Our starting design was a 72-residue minibinder against a FAS1 domain-containing protein from Euryarchaeota.

The target: MTPMAMKSIFETAREDSRLSTSVAMLQAGGLAEALSGGGEYTALFPTNEAYSTFPEEVLDAVMDDRERIEGMVLYHVIQGKLTTRELARMEAIRTLQGDHLDISGSPETMRLNDAAVIQPDVECTNGIYHVIDRVLLPRAVEARVRR

The starting binder: GVIEWILENFPKIDREILRRVREADPELYERSLAEIREAKEEIEANPAEREQMLAFVELKFSYRFERLLRRQ

Modelled complex:
């Protein structure tokens, strides 16, 4: 008998039509297998709308370069299963890419860098993910892009 | 040829998209086909990475084509 409903981070995200670009990024960046398997992760998935507001020239440069896609994807993944309540106890957390995300707000109003968490705590067999309204960049890179 | 291979492997890149891109920017169309041809050879030479490489090619070119067609 198959347990109802709960799937890996990758499989759960694939079922959400708002996240198709995030899923494509995971696949192109080489993390689909990791997020389909064992381990415990927290993934941060921008919506398709979040990608549509991201600067086109920067995204074009990223899409042309497999290493840049990989780095961007890794910046959206944290080791360990972390709810927004757990994240709210912290001021910053290191991503798998190596740079930190700044954490602000309450569990209900949380921001990661400048991205708002719009759907928190989606539980999966290998961790959890949060849906966010902006694409994440390390702060130094984000400052240059915003100019 | 390469167009049949694209249609077989990339659900996001159908005949209508290719037709519109060709009409809108024939030079970018031909350049993109040449790049995809090179990618196909690399993918065939690296079967262990096939799924990731196909995902990369689809993302790169579907985004490039979508961006072009939005400007129409």
């Amino acid at each position: 008998m198959t347990p109802m409903a709960m799937k890996s981070i990758f499989e759960t995200a694939r079922e959400d039509s708002r996240l198709s670009t995030s899923v494509a990024m995971l696949q192109a960046g080489g993390l689909a297998e990791a997020l389909s398997g064992g381990g415990e992760y927290t993934a941060l998935f921008p919506t398709n709308e979040a990608y549509s507001t991201f600067p086109e020239e920067v995204l074009d440069a990223v899409m042309d370069d497999r290493e840049r896609i990989e780095g961007m994807v890794l910046y959206h993944v944290i080791q360990g299963k972390l709810t927004t309540r757990e994240l709210a106890r912290m001021e910053a957390i290191r991503t798998l890419q190596g740079d930190h995300l700044d954490i602000s707000g309450s569990p209900e109003t949380m921001r990661l860098n400048d991205a708002a968490v719009i759907q928190p705590d989606v539980e999966c067999t290998n961790g959890i993910y949060h849906v966010i309204d902006r694409v994440l960049l390390p702060r130094a890179v984000e400052a240059r892009v915003r100019r | 040829g390469v167009i049949e291979w694209i249609l077989e492997n990339f659900p996001k890149i159908d005949r209508e998209i290719l037709r519109r891109v060709r009409e809108a920017d024939p030079e970018l169309y031909e350049r993109s086909l040449a790049e995809i041809r090179e990618a196909k050879e690399e993918i065939e030479a690296n079967p262990a990475e096939r799924e990731q490489m196909l995902a990369f090619v689809e993302l790169k070119f579907s985004y490039r084509f979508e961006r072009l067609l939005r400007r129409q």

Every structure and binding effect here was computed, and none was measured.

The binder sat with its fourth helix against a mostly helical patch. Its F56, L59 and Y63 covered nonpolar target residues, including M25, M63 and I69, while its R64, R67 and R70 formed salt bridges along the target's acidic E56, D60 and D64. Each mutant carried edits to the best binder so far, the incumbent.

## Mutant 1

We began with E49P+L59K. E49 had formed a salt bridge with target R66, and L59 had rested on target A24, M25 and M63. This binder was predicted to bind far more loosely and had no reliable pose, plausibly because burying lysine's charge is costly.

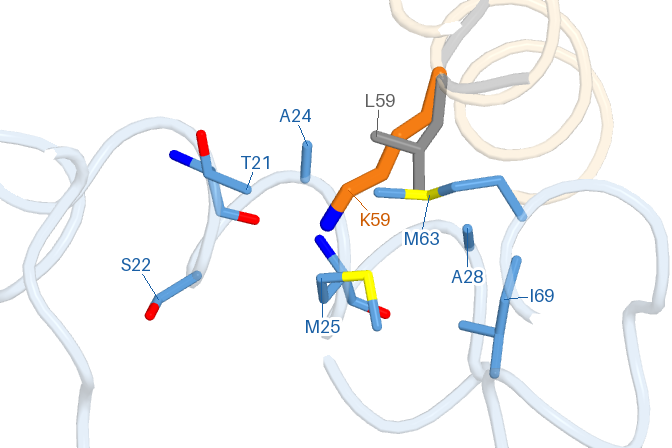
L59K is overlaid on the earlier pose near target A24, M25 and M63, with the old side chain gray, the new one orange and target residues blue. The close-ups each come from a single predicted structure, whose polar contacts are dashed; the text counts only contacts that most of the models share.

## Mutant 2

L59I+R64H+R67L changed that leucine and two arginines paired with target D64, E56 and D60. With these edits, the predicted hold loosened sharply. The binder's placement became uncertain, perhaps because the target's acids lost two positive partners.

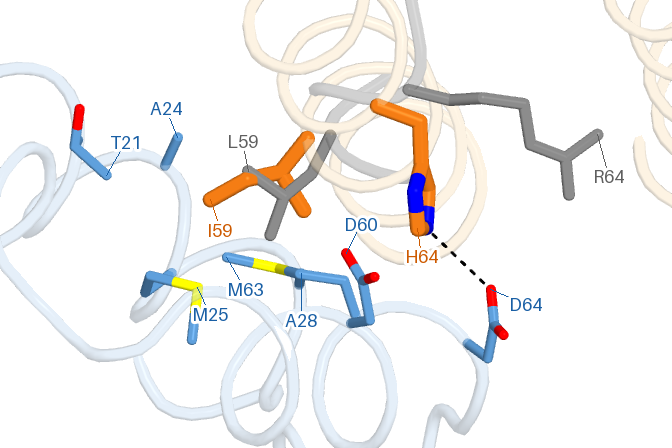
L59I+R64H is shown near target M25, M63 and D64.

## Mutant 3

Next came A55L+F56V+R71I. A55 had touched target Q27, F56 had met target A28, D64, R66 and I69, and R71 had grazed target E56. The computed verdict was unfavorable. No clear pose emerged; valine may have been too short to replace the ring.

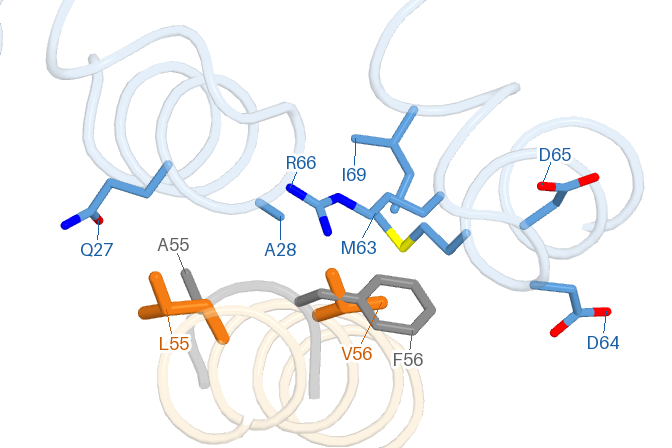
A55L+F56V is shown near target Q27, A28 and I69.

## Mutant 4

F56H+L59E+R70E altered two nonpolar contacts and the arginine paired with target E56. In the model, this appeared to impair binding severely. The pose was unresolved, and burial of binder E59 or repulsion between acids could have contributed.

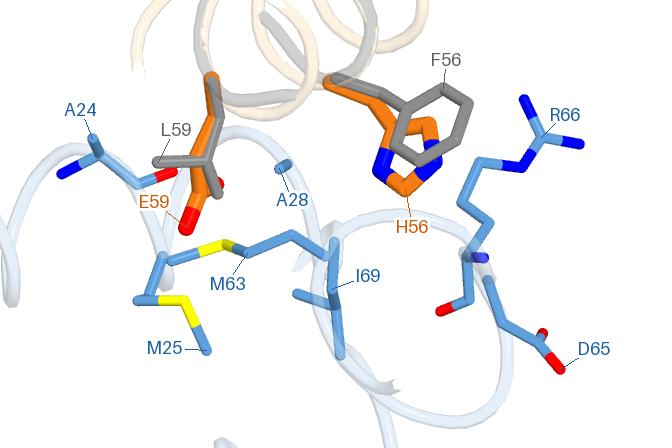
F56H+L59E is overlaid on the earlier pose near target M25, M63 and I69.

## Mutant 5

Q52L+L59V+Y63H changed the leucine and two hydrogen bonders: Q52 had reached the backbone of target A28, and Y63 that of target E56, while covering target L59, D60 and M63. This variant was expected to bind far less tightly than the incumbent. It lacked a dependable pose, possibly because the smaller side chains left gaps.

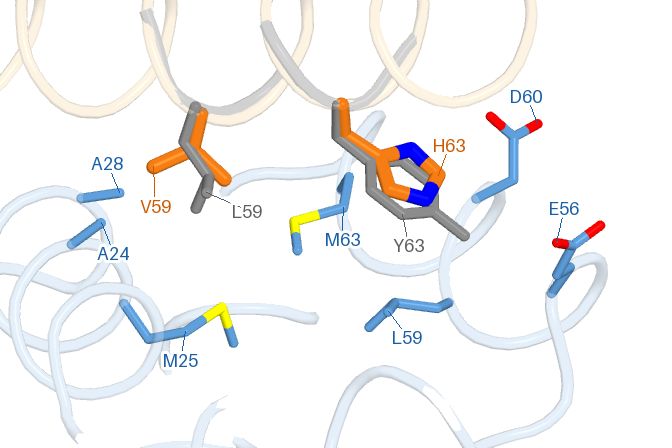
L59V+Y63H is overlaid on the earlier pose near target M25, E56 and M63.

## Mutant 6

E38R+E49K reversed two charges. E38, in the third helix, had no lasting target contact, while the loop residue E49 had paired with target R66. Here the prediction was tighter binding, and both edits were carried forward. Neither new residue held on to the target, so the contacts did not explain the gain, though the salt bridge seemed dispensable.

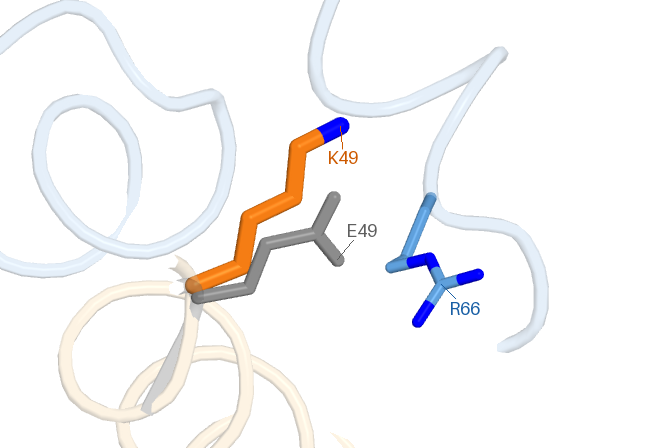
E49K is shown near target R66.

## Mutant 7

I3L+I17L+E58D+R71H spanned the first, second and fourth helices, at positions without steady target contact in the incumbent. With these edits, the modeled hold tightened, and all four were kept. H71 formed a hydrogen bond with target E56, which may have secured the helix end, though no mutant isolated its contribution.

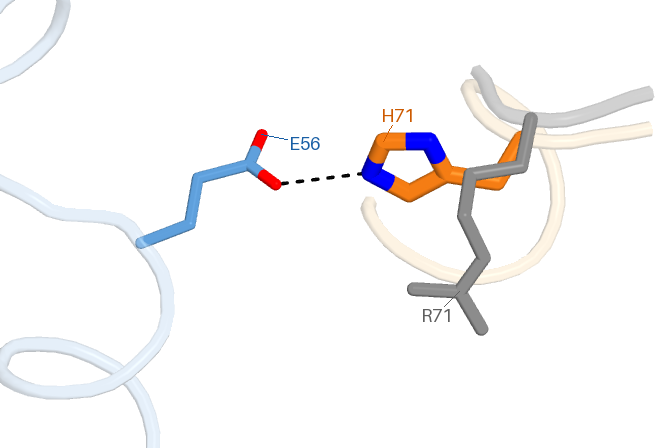
R71H is shown near target E56.

## Mutant 8

A48G+E51A+L68F changed one loop residue and two in the fourth helix, none consistently touching the target. The computed verdict was favorable, making this the incumbent. The new residues stayed off the interface, but binder Q52 and Y63 gained hydrogen bonds to target E70 and D60, respectively, while binder K60 left target M63. The helix may have settled differently.

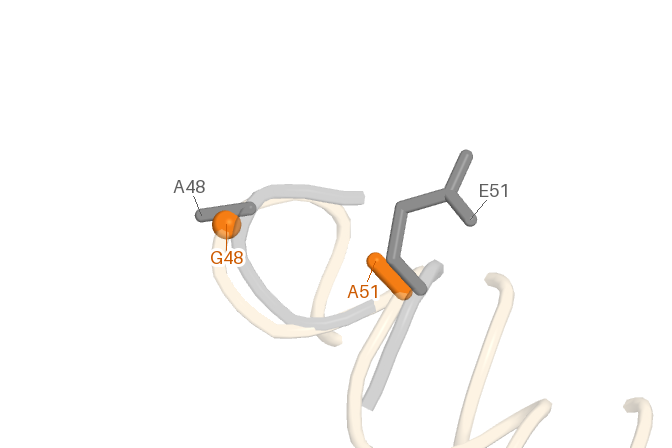
A48G+E51A is shown with no target residue close enough to draw.

## Mutant 9

In K12S+K49G+Y63R, K12 had brushed target A24, K49 had no regular partner, and Y63 had covered target L59, D60 and M63. In the model, the edits appeared to impair binding greatly. Neither new loop residue engaged the target. R63 kept much of the packing and formed a salt bridge with target D60, yet its flexible chain may have replaced a flat ring poorly.

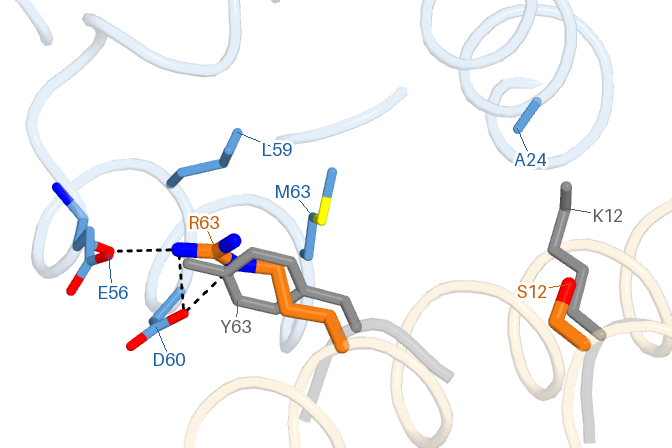
K12S+Y63R is shown near target A24, L59, D60 and M63.

## Mutant 10

F56Y+Y63R paired that same tyrosine edit with a change to the ring lying against target D64, D65, R66 and I69. This variant was expected to bind much less tightly. Y56 retained only target R66 and I69, R63 behaved as before, and binder E42 gained a salt bridge with target R66. Extra charge pairs apparently could not make up for the altered aromatic packing.

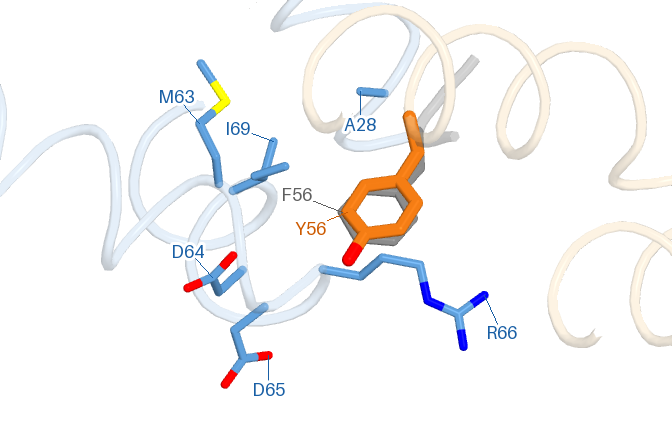
F56Y is shown near target D64, D65, R66 and I69.

## Mutant 11

F56L+K60R+R70K changed the same ring and two residues paired with target D64 and E56. For this binder, far looser binding was predicted. L56 touched only target A28 and I69. R60 kept its salt bridge, but K70 merely grazed target S52, and binder R64 lost target D64. Preserving charge and nonpolar character seemed insufficient without the original shape and reach.

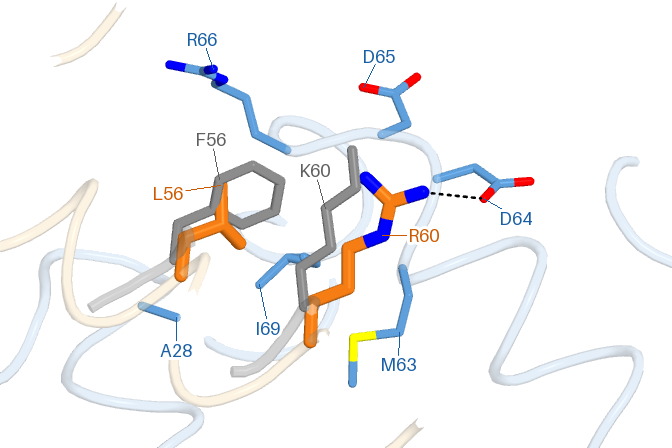
F56L+K60R is shown near target A28, D64 and I69.

## Mutant 12

F56G+L59V+R64L+R70K replaced residues lying on target I69 and M25, plus the arginines paired with target D64 and E56. With these edits, the predicted hold loosened drastically. No trustworthy pose remained, probably reflecting lost nonpolar bulk and charge pairing together.

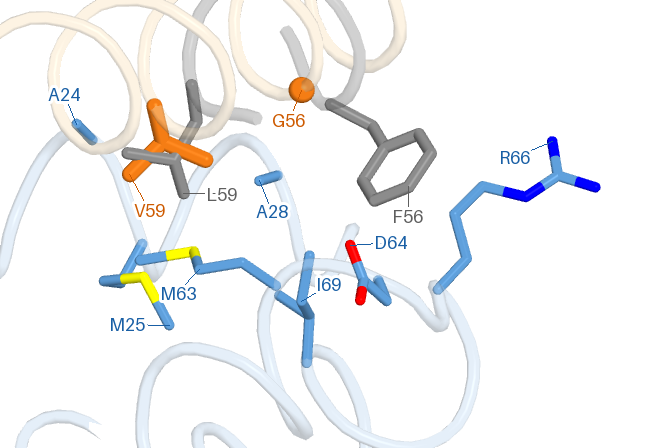
F56G+L59V is shown near target M25, M63 and I69.

## Mutant 13

R64E+R67L changed only arginines: R64 had paired with target D64, and R67 with target D60 while leaning on target E56. The computed verdict was strongly unfavorable. The pose became uncertain even with the nonpolar contact residues retained, suggesting that this acidic edge needs positive partners.

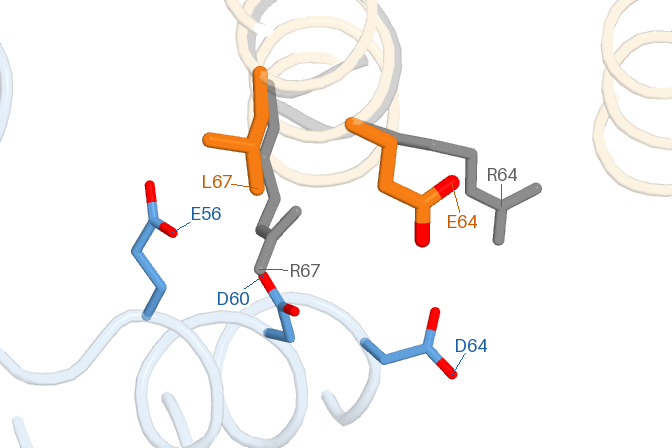
R64E+R67L is overlaid on the earlier pose near target E56, D60 and D64.

## Mutant 14

In Q52T+L59Q+R67Y, Q52 had hydrogen bonded to target A28 and E70, L59 had covered the target's methionines, and R67 had paired with target D60. In the model, binding appeared badly impaired. No pose was convincing; a polar amide on a nonpolar patch was one plausible cost, alongside threonine's shorter reach and the lost charge.

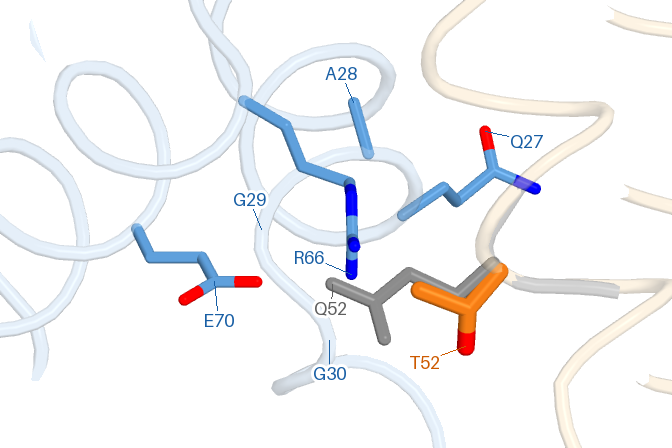
Q52T is shown near target A28, G29, G30 and E70.

## Mutant 15

K12Q+L59M changed the loop lysine skimming target A24 and the leucine on target A24, M25 and M63. This variant was expected to bind less tightly than the incumbent. Both new residues kept the same partners, so the contacts left the loss unexplained. Methionine's greater flexibility may have played a part.

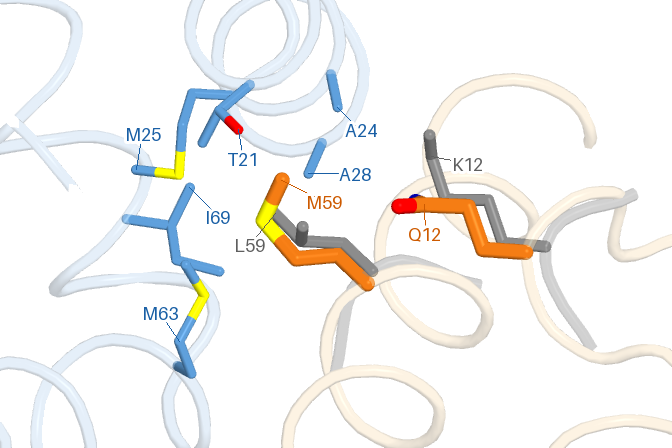
K12Q+L59M is shown near target A24, M25 and M63.

## Mutant 16

In E23R+F56Y+Y63F, E23 had sat off the interface in the second helix, F56 had lain against target D64, D65, R66 and I69, and Y63 had hydrogen bonded to target D60. The prediction here was looser binding. Y56 gained hydrogen bonds to the backbone of target M63 and D64, while F63 kept its packing but lost its hydrogen bond. Either removing one hydroxyl or burying the other could have been costly.

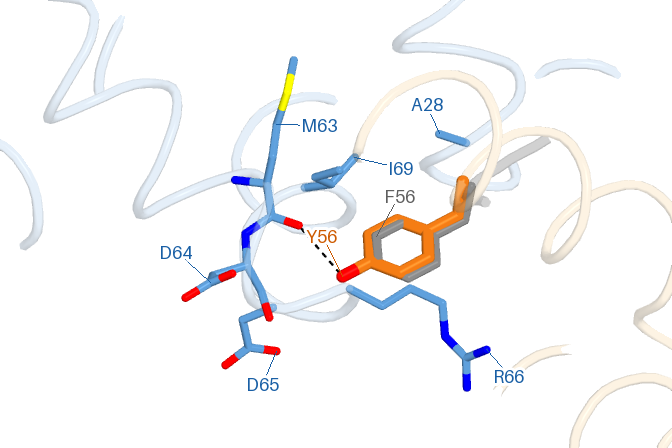
F56Y is shown near target M63, D64, R66 and I69.

## Mutant 17

F56R+K60R+Y63N+R70K replaced both interface rings and two partners of target D64 and E56. With these edits, the computed hold loosened greatly. The binder found no settled position, likely in part because polar side chains now faced nonpolar target surface.

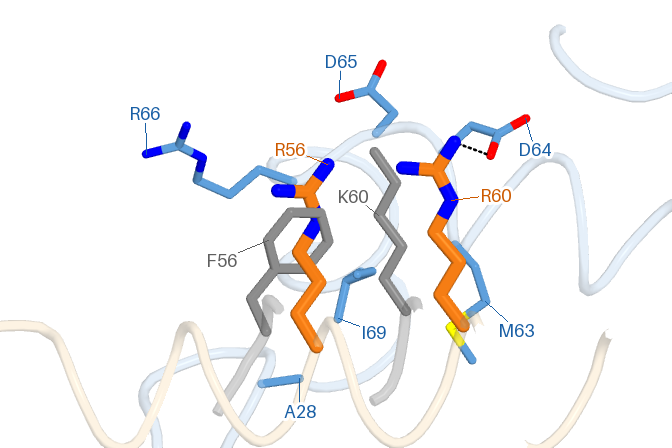
F56R+K60R is shown near target D64, R66 and I69.

## What this target wants

The best design was mutant 8, carrying I3L+I17L+E38R+A48G+E49K+E51A+E58D+L68F+R71H. It was predicted to bind far better than the start, with a confidently modeled interface.

Its sequence: GVLEWILENFPKIDRELLRRVREADPELYERSLAEIRRAKEEIEANPGKRAQMLAFVDLKFSYRFERFLRHQ

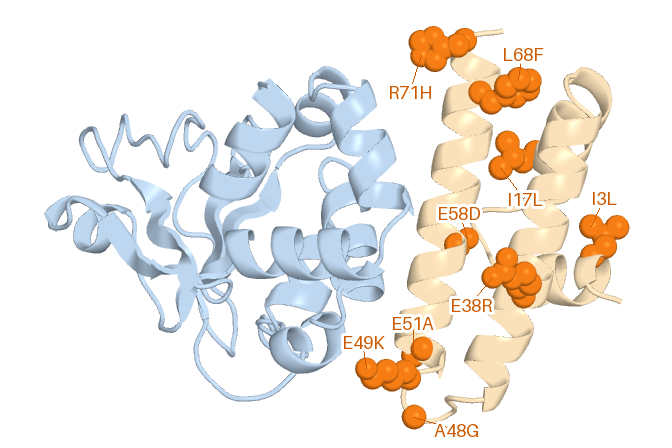
The final complex is shown with the target pale blue, the binder pale orange and side chains that differ from the start as orange spheres.

So what should we take away? The predictions favored a helix with a nonpolar center: phenylalanine at binder position 56 against target I69, leucine at 59 on target A24, M25 and M63, and tyrosine at 63 over target L59, D60 and M63. Around it, they favored binder Q52 hydrogen bonding to target A28 and E70, and the binder's positive K60, R64, R67 and R70, joined by H71, facing target E56, D60 and D64.

They argued against shrinking the center, making it polar, or replacing the arginines, although edits always came in groups, so individual preferences remain inferences. Every predicted gain came from leaving that core intact and editing at its margins or beyond.